Client: What surface does this nanobody cover on its target, a DUF4065 domain-containing protein from Methanomicrobiales?

Target sequence: MTEVDNPGPLQIVYLVKKLSDMSYPQIGRTVIQKMTYLISREGLADYTFSLYHYGPYSGRASSDLDQISASGMVNVEWQGDKGYFISPEQKGIQAIEKLSPSERSEIDRVVERYHEFSAIKLSLIATALYVIDKNNVTDDEELIDVVTSLKPQYAGRVEQILREAEIIPLATVNI

Starting nanobody: QVQLVESGGGLVQPGRSLRLSCAASGYSIRHYGMAWYRQAPGKQRELVASIFMDGGTNYADSVKGRFTISRDNGKNTVYLQMNSLKPEDTAVYYCNVRGLDYWGQGTQVTVSS

Predicted starting complex, target first:
């Protein structure tokens, strides 16, 4: 395994293991990208993200996933009509013991918050958070409009998903 | 523009309590994790406590059981309740928005007999 100053690769292995433990239906490359973005917002996974059609994406995180697969820490399987399925390997399960209890706890909390969302919902959620982070969008209606313009194929669902994820309030709240 | 203003520091005797506040403006903290750091003279800044968007918390071992981080999103404010203070807790305490490089000016806590 290449020695890396950045703990990102082991944190990605931990994400795969945690999602697997929670019986996430399909741990695909999109799900890992979005979960990696979500933990980066807590100061973990020191990667740079750019906004692509499927939400925030890090090429370096993608390359690191390829490397942890090649080193036997995770298995990445392509299932034609269903896409990628990623699972932890025993070597990876051993390697993540190097993560501190604090890192594990923080990753656990992020996964526990977001694990019930599909890849599509995670893409919308991560896009909204990216817009907040990069464009200083503070108004909920403006946020819905911006995300809708970025993902027009989901226009009727954006508001509902952002409320479901508590990015915007579930009910009207006097502020 | 984001501003973070810490308050509540002071000089206290060992064993006493203080409550620090960090009032944020320019951003809503509801979408961010928040943290308290401290820096003693001649030492590096160290994480004391952090709190997630949803209220989940982590603490440095040296303060666990004595300090409590909390947040009030309606007041856009983060708190650090510091109980059973020790001379080793003497430092400037800083508030930080996790994932962003926004820091307050700091508030001095001095624990001395």
């Amino acid at each position: 395994m290449t020695e890396v100053d950045n703990p990102g690769p082991l944190q990605i292995v931990y994400l795969v293991k945690k999602l697997s433990d929670m019986s996430y239906p399909q741990i695909g490359r999109t799900v890992i990208q979005k979960m990696t973005y979500l933990i980066s917002r807590e100061g973990l996974a020191d990667y740079t993200f750019s906004l692509y059609h499927y939400g925030p994406y890090s090429g370096r995180a993608s390359s690191d996933l390829d490397q942890i697969s090649a080193s036997g820490m995770v298995n990445v399987e392509w299932q034609g009509d269903k896409g990628y399925f990623i699972s932890p390997e025993q070597k990876g399960i051993q390697a993540i013991e190097k993560l501190s209890p604090s890192e594990r706890s923080e990753i656990d909390r992020v996964v526990e918050r977001y694990h019930e969302f599909s890849a599509i919902k995670l893409s919308l959620i991560a896009t909204a958070l990216y817009v907040i982070d990069k464009n200083n969008v503070t108004d909920d209606e403006e946020l819905i409009d911006v995300v809708t313009s970025l993902k027009p194929q989901y226009a009727g669902r954006v508001e509902q998903i952002l409320r479901e994820a508590e990015i915007i309030p579930l009910a009207t709240v006097n502020i | 523009q984001v501003q973070l203003v810490e308050s509540g520091g002071g000089l206290v005797q060992p064993g006493r309590s203080l409550r620090l506040s960090c009032a944020a403006s320019g951003y809503s903290i509801r979408h961010y994790g928040m943290a308290w750091y401290r820096q003693a003279p001649g030492k590096q800044r160290e994480l004391v406590a952090s709190i997630f968007m949803d209220g989940g918390t982590n603490y440095a071992d040296s303060v666990k059981g004595r300090f409590t981080i909390s947040r009030d999103n309606g007041k856009n404010t983060v708190y650090l309740q510091m109980n059973s203070l020790k001379p080793e807790d003497t430092a400037v305490y800083y508030c930080n928005v996790r994932g962003l490089d926004y820091w307050g000016q700091g508030t001095q806590v001095t624990v001395s007999s």

Consultant: It covers helices and adjoining loops, where charged target residues such as Arg41, Glu42, Glu106 and Asp140 mix with hydrophobic ones such as Ile132 and Ile167. Numbering runs sequentially along each chain, without an antibody scheme. Every structure and outcome here is computed, and nothing is measured. Each variant is compared with the parent, the best design so far.

Client: What does M53R in CDR2 do?

Consultant: Computed binding goes down sharply. Met53 only grazes the target's Arg41 and Arg113, and the variant has no reliable pose. Another positive charge near those arginines is probably repelled.

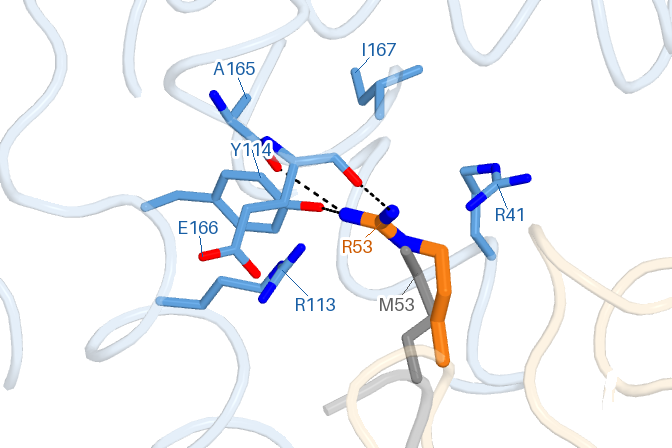
M53R, with the old side chain gray, the new one orange and target residues, including Arg41 and Arg113, blue. Here and below, any dashes link polar atoms that lie close in one sampled model; the text goes by what most predictions agree on, which may be fewer bonds.

Client: And S50G, also in CDR2?

Consultant: It ranks worse. Ser50 just brushes the target's Glu106, and with glycine the placement becomes uncertain. So light a contact explains little, though the hydroxyl may suit that acidic neighbor.

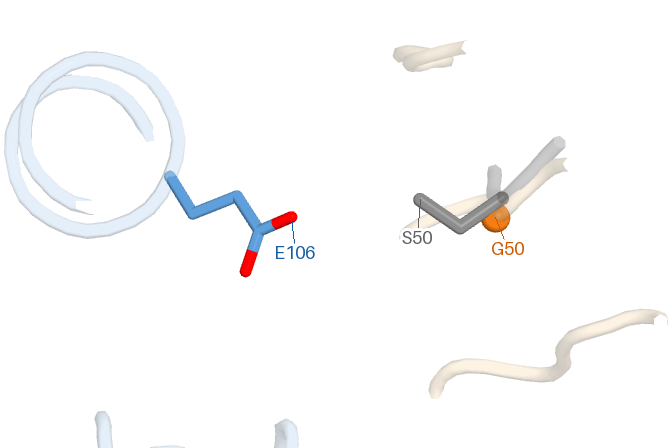
S50G beside target Glu106.

Client: What about Y27G/G33S in CDR1?

Consultant: The predicted effect is positive, making this the parent. Tyr27 rests against the target's Asn136, whereas Gly27 only skims Asn136 and Thr138. Ser33 turns glycine's faint contact with target Glu42 into a hydrogen bond, while binder Asn58 loses its bond to target Glu106. The new bond may help, but neither swap is tested alone.

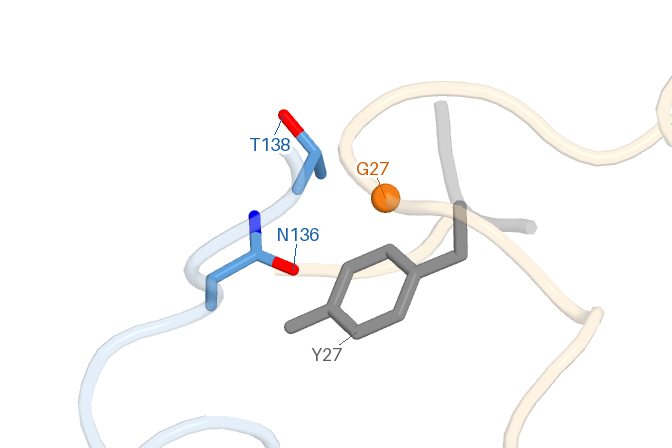
Y27G near target Asn136 and Thr138.

Client: How does D54W in CDR2 fare?

Consultant: Computed binding goes up, and the swap is kept. Asp54 hardly reaches the target's Arg113, but tryptophan lies against Val110, Arg113, Tyr114 and Glu166, plausibly burying nonpolar surface under its broad ring. Binder Met53 also settles onto target Leu129 and Ile167. Binder Arg30 gains a hydrogen bond to the target's Thr138 backbone, while Gly26 loses its backbone bond to target Asn136.

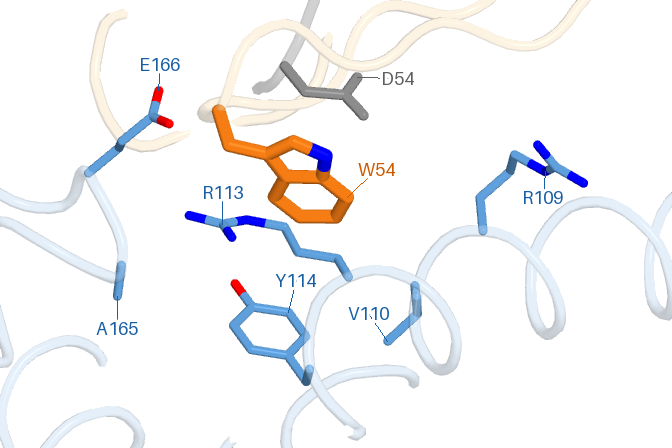
D54W among target Val110, Arg113, Tyr114 and Glu166.

Client: What happens with H31I in CDR1?

Consultant: It ranks better and becomes the parent. Isoleucine keeps histidine's backbone hydrogen bond to the target's Arg41 and its packing on Ile132 and Ile167. It gives up a bond to the Ile167 backbone but reaches Leu129, suggesting that this patch prefers a well-fitted hydrocarbon. Binder Arg30 switches its backbone partner from target Thr138 to Ile167, and binder Ser50 now hydrogen-bonds to target Glu106.

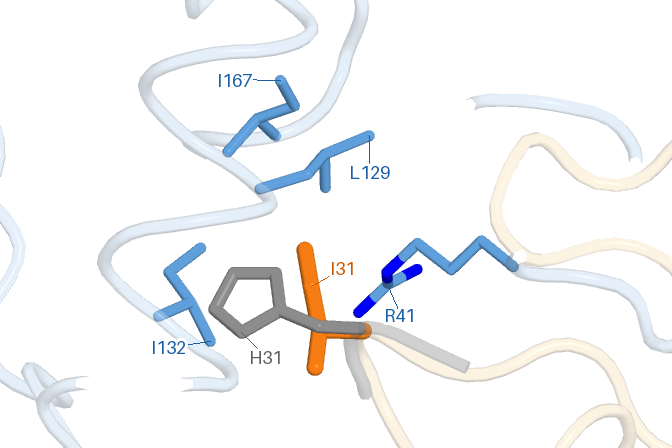
H31I with target Arg41, Leu129, Ile132 and Ile167.

Client: And R98Y in CDR3?

Consultant: The predicted effect is strongly negative. Arg98 forms a salt bridge with the target's Glu106, leans on Glu42 and hydrogen-bonds to its backbone. Tyrosine yields no dependable pose, probably because it lacks the positive charge these acids favor.

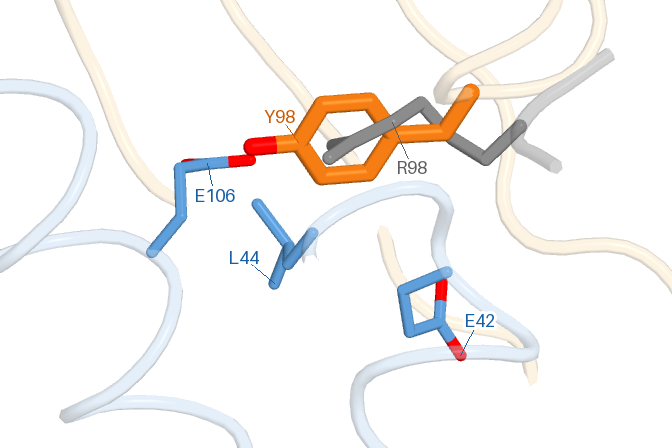
R98Y laid onto the parent's pose, near target Glu42 and Glu106.

Client: What does S50E do?

Consultant: This variant ranks far worse. Ser50 hydrogen-bonds to the target's Glu106, and with glutamate no convincing complex emerges. Repulsion between neighboring acids is a likely cause.

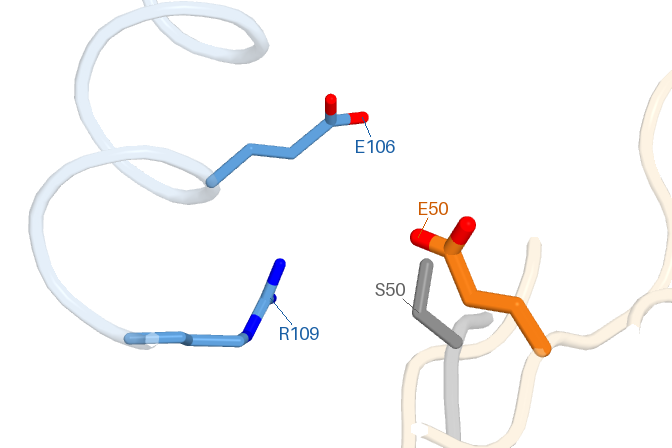
S50E near target Glu106 and Arg109.

Client: How about G99Q in CDR3?

Consultant: Computed binding goes down. Gly99 sits lightly against the target's Arg41, Glu42 and Gly43; glutamine packs on Arg41 and hydrogen-bonds to Glu42. However, binder Leu47 and Asn58 lose their packing and hydrogen bond, respectively, with target Glu106, and Met53 leaves target Leu129. The added bulk may nudge the nanobody out of position.

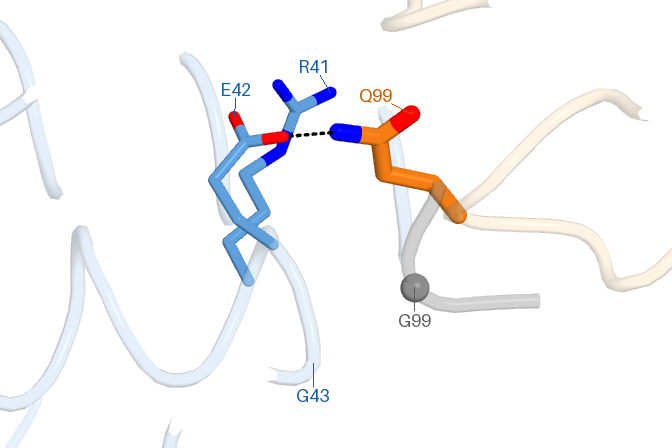
G99Q beside target Arg41, Glu42 and Gly43.

Client: And G99N?

Consultant: It ranks much worse. Where glycine makes only glancing contact, asparagine presses on the target's Arg41 and hydrogen-bonds to Asp133. Binder Leu47 and Met53 again lose their packing, and Asn58 comes off target Arg109. Local gains seem to cost contacts elsewhere.

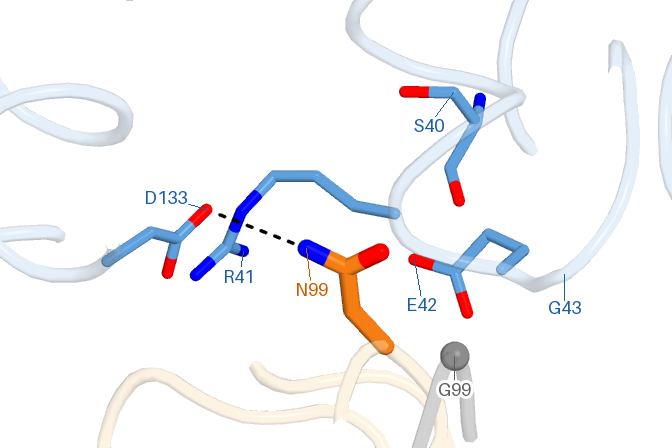
G99N with target Arg41, Glu42 and Asp133.

Client: What about Y32F/R98Y, spanning CDR1 and CDR3?

Consultant: Computed binding falls steeply. The parent's Tyr32 scarcely meets the target's Arg41 and Asp133, while Arg98 holds Glu42 and Glu106. The variant has no trustworthy pose. R98Y alone does similar damage, so Y32F cannot be judged.

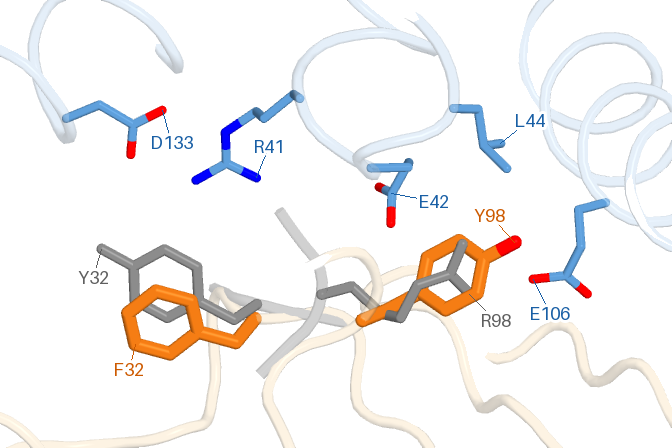
Y32F/R98Y laid onto the parent's pose, near target Arg41, Glu42, Glu106 and Asp133.

Client: How does I31Y fare?

Consultant: The predicted effect is large and negative. Tyrosine keeps most of isoleucine's contacts and adds a hydrogen bond to the target's Asp140, but loses Leu129. Binder Arg30 lets go of the target's Ile167 backbone, and Leu47 and Ser50 lose their hold on target Glu106. The ring probably fits this patch poorly.

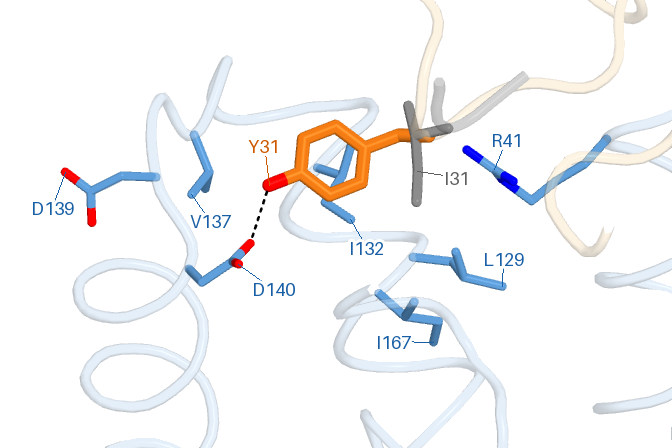
I31Y with target Leu129, Ile132, Asp140 and Ile167.

Client: And R98F?

Consultant: It ranks far below the parent, with no reliable placement. Phenylalanine can supply neither arginine's salt bridge to the target's Glu106 nor its side-chain hydrogen bonding. As with tyrosine, a ring appears to be no substitute for charge.

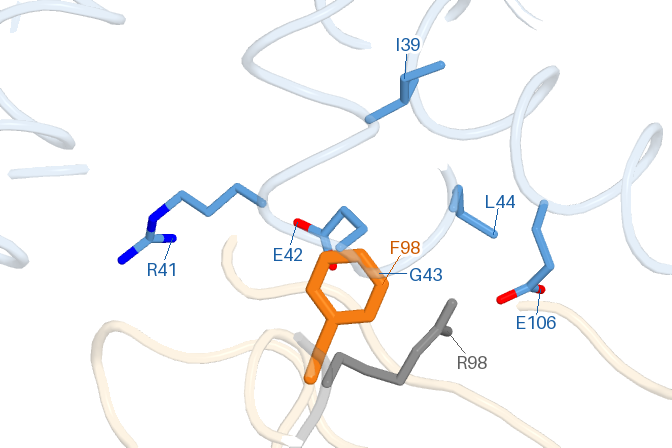
R98F laid onto the parent's pose, near target Glu42 and Glu106.

Client: What does R30V in CDR1 do?

Consultant: Computed binding drops a long way. Arg30 forms a salt bridge with the target's Asp140 and hydrogen-bonds to the Ile167 backbone. Valine instead rests on target Ala171, apparently poor compensation for those polar links.

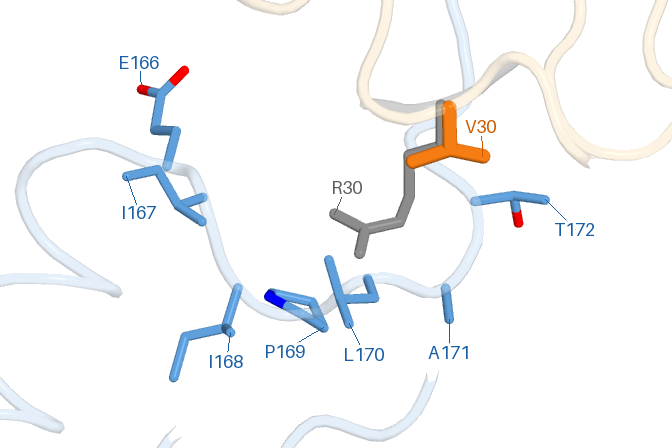
R30V near target Ile167 and Ala171.

Client: What about S50D?

Consultant: Its predicted effect is heavily negative. Serine's hydrogen bond to the target's Glu106 gives way to like charges at close range, which probably outweighs aspartate's new salt bridge with target Arg109. Binder Arg98 also ends up near that positive Arg109, and binder Leu47, Phe52 and Met53 each lose packing.

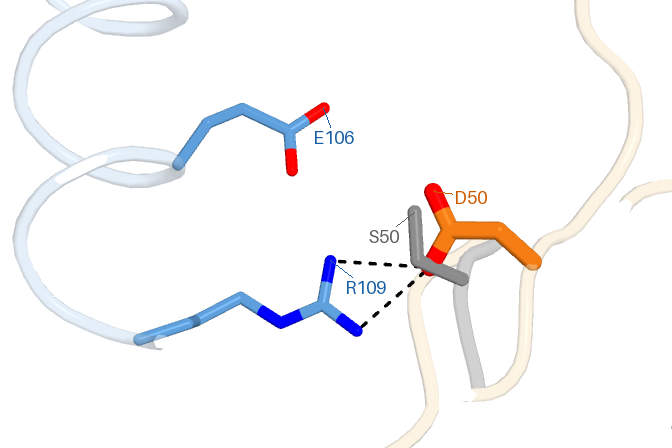
S50D with target Glu106 and Arg109.

Client: And R30L?

Consultant: This ranks far worse. Leucine loses arginine's links to the target's Asp140 and Ile167, and merely brushes Leu170, Ala171 and Asn174. Binder Gly99 gains a backbone bond to target Arg41, but as with valine, the missing polar links seem to matter more.

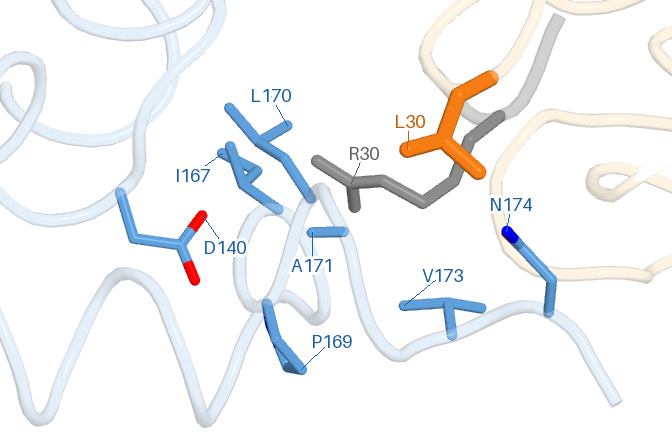
R30L near target Asp140, Leu170, Ala171 and Asn174.

Client: How about F52Y/G99D, in CDR2 and CDR3?

Consultant: Computed binding goes down greatly, and no credible pose remains. In the parent, Phe52 lies against the target's Glu42 and Arg109, and Gly99 skims Arg41, Glu42 and Gly43. Aspartate might crowd that spot or repel Glu42, but the two swaps cannot be separated.

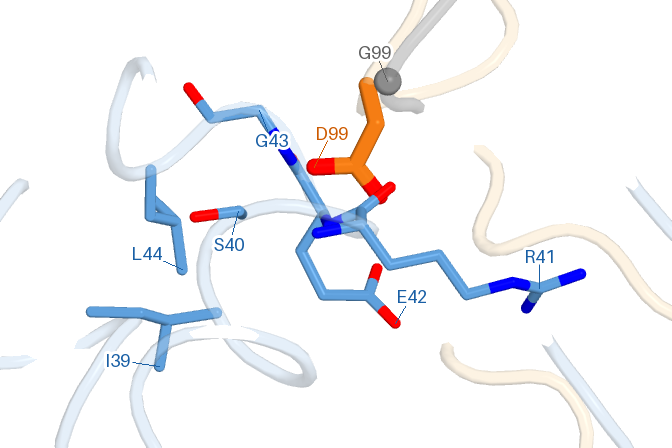
G99D laid onto the parent's pose, near target Arg41, Glu42 and Gly43.

Client: What does I31L do?

Consultant: It ranks worse. Leucine keeps the backbone bond to the target's Arg41 and the packing on Ile132 and Ile167, but misses Leu129. Binder Leu47 and Asn58 also lose packing. Since leucine and isoleucine are isomers, branching probably matters beyond hydrophobicity.

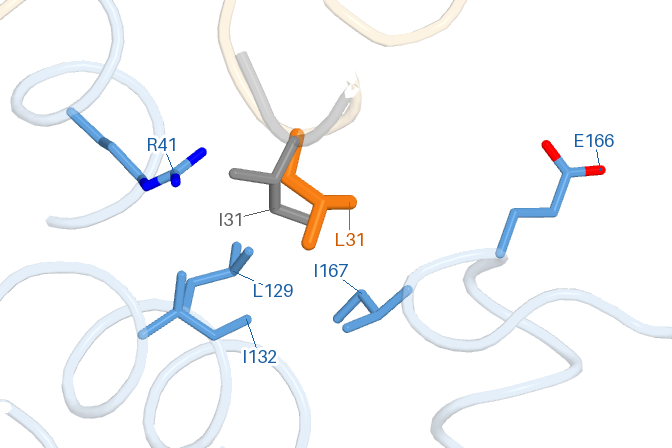
I31L with target Arg41, Leu129, Ile132 and Ile167.

Client: Which design comes out best?

Consultant: The one carrying Y27G/H31I/G33S/D54W, which ranks far better than the start and has a confidently predicted interface.

Final sequence: QVQLVESGGGLVQPGRSLRLSCAASGGSIRIYSMAWYRQAPGKQRELVASIFMWGGTNYADSVKGRFTISRDNGKNTVYLQMNSLKPEDTAVYYCNVRGLDYWGQGTQVTVSS

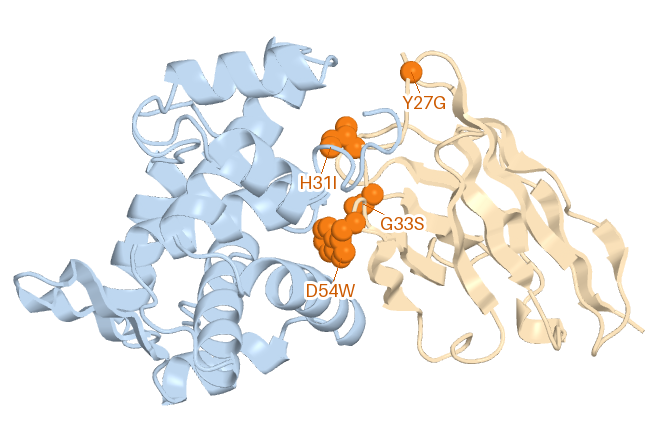
The whole final complex, with the target pale blue, the binder pale orange and side chains that differ from the start as orange spheres.

Client: So what does this target want from a binder?

Consultant: The predictions favor arginines at binder positions 30 and 98, paired with the target's Asp140 and Glu106. They favor isoleucine at 31 against target Leu129, Ile132 and Ile167, methionine at 53 sharing that patch, and tryptophan at 54 across Val110, Arg113 and Tyr114.

Small hydroxyls suit the target's acids: binder Ser50 bonds to Glu106 and Ser33 to Glu42, though Ser33's own contribution is unresolved. Binder Leu47, Phe52 and Asn58 complete the modelled interface, and position 99 does best as glycine.

The predictions argue against uncharged replacements at 30 and 98, acids or glycine at 50, arginine at 53, and tyrosine or leucine at 31. They also disfavor larger side chains at 99, even ones that add hydrogen bonds.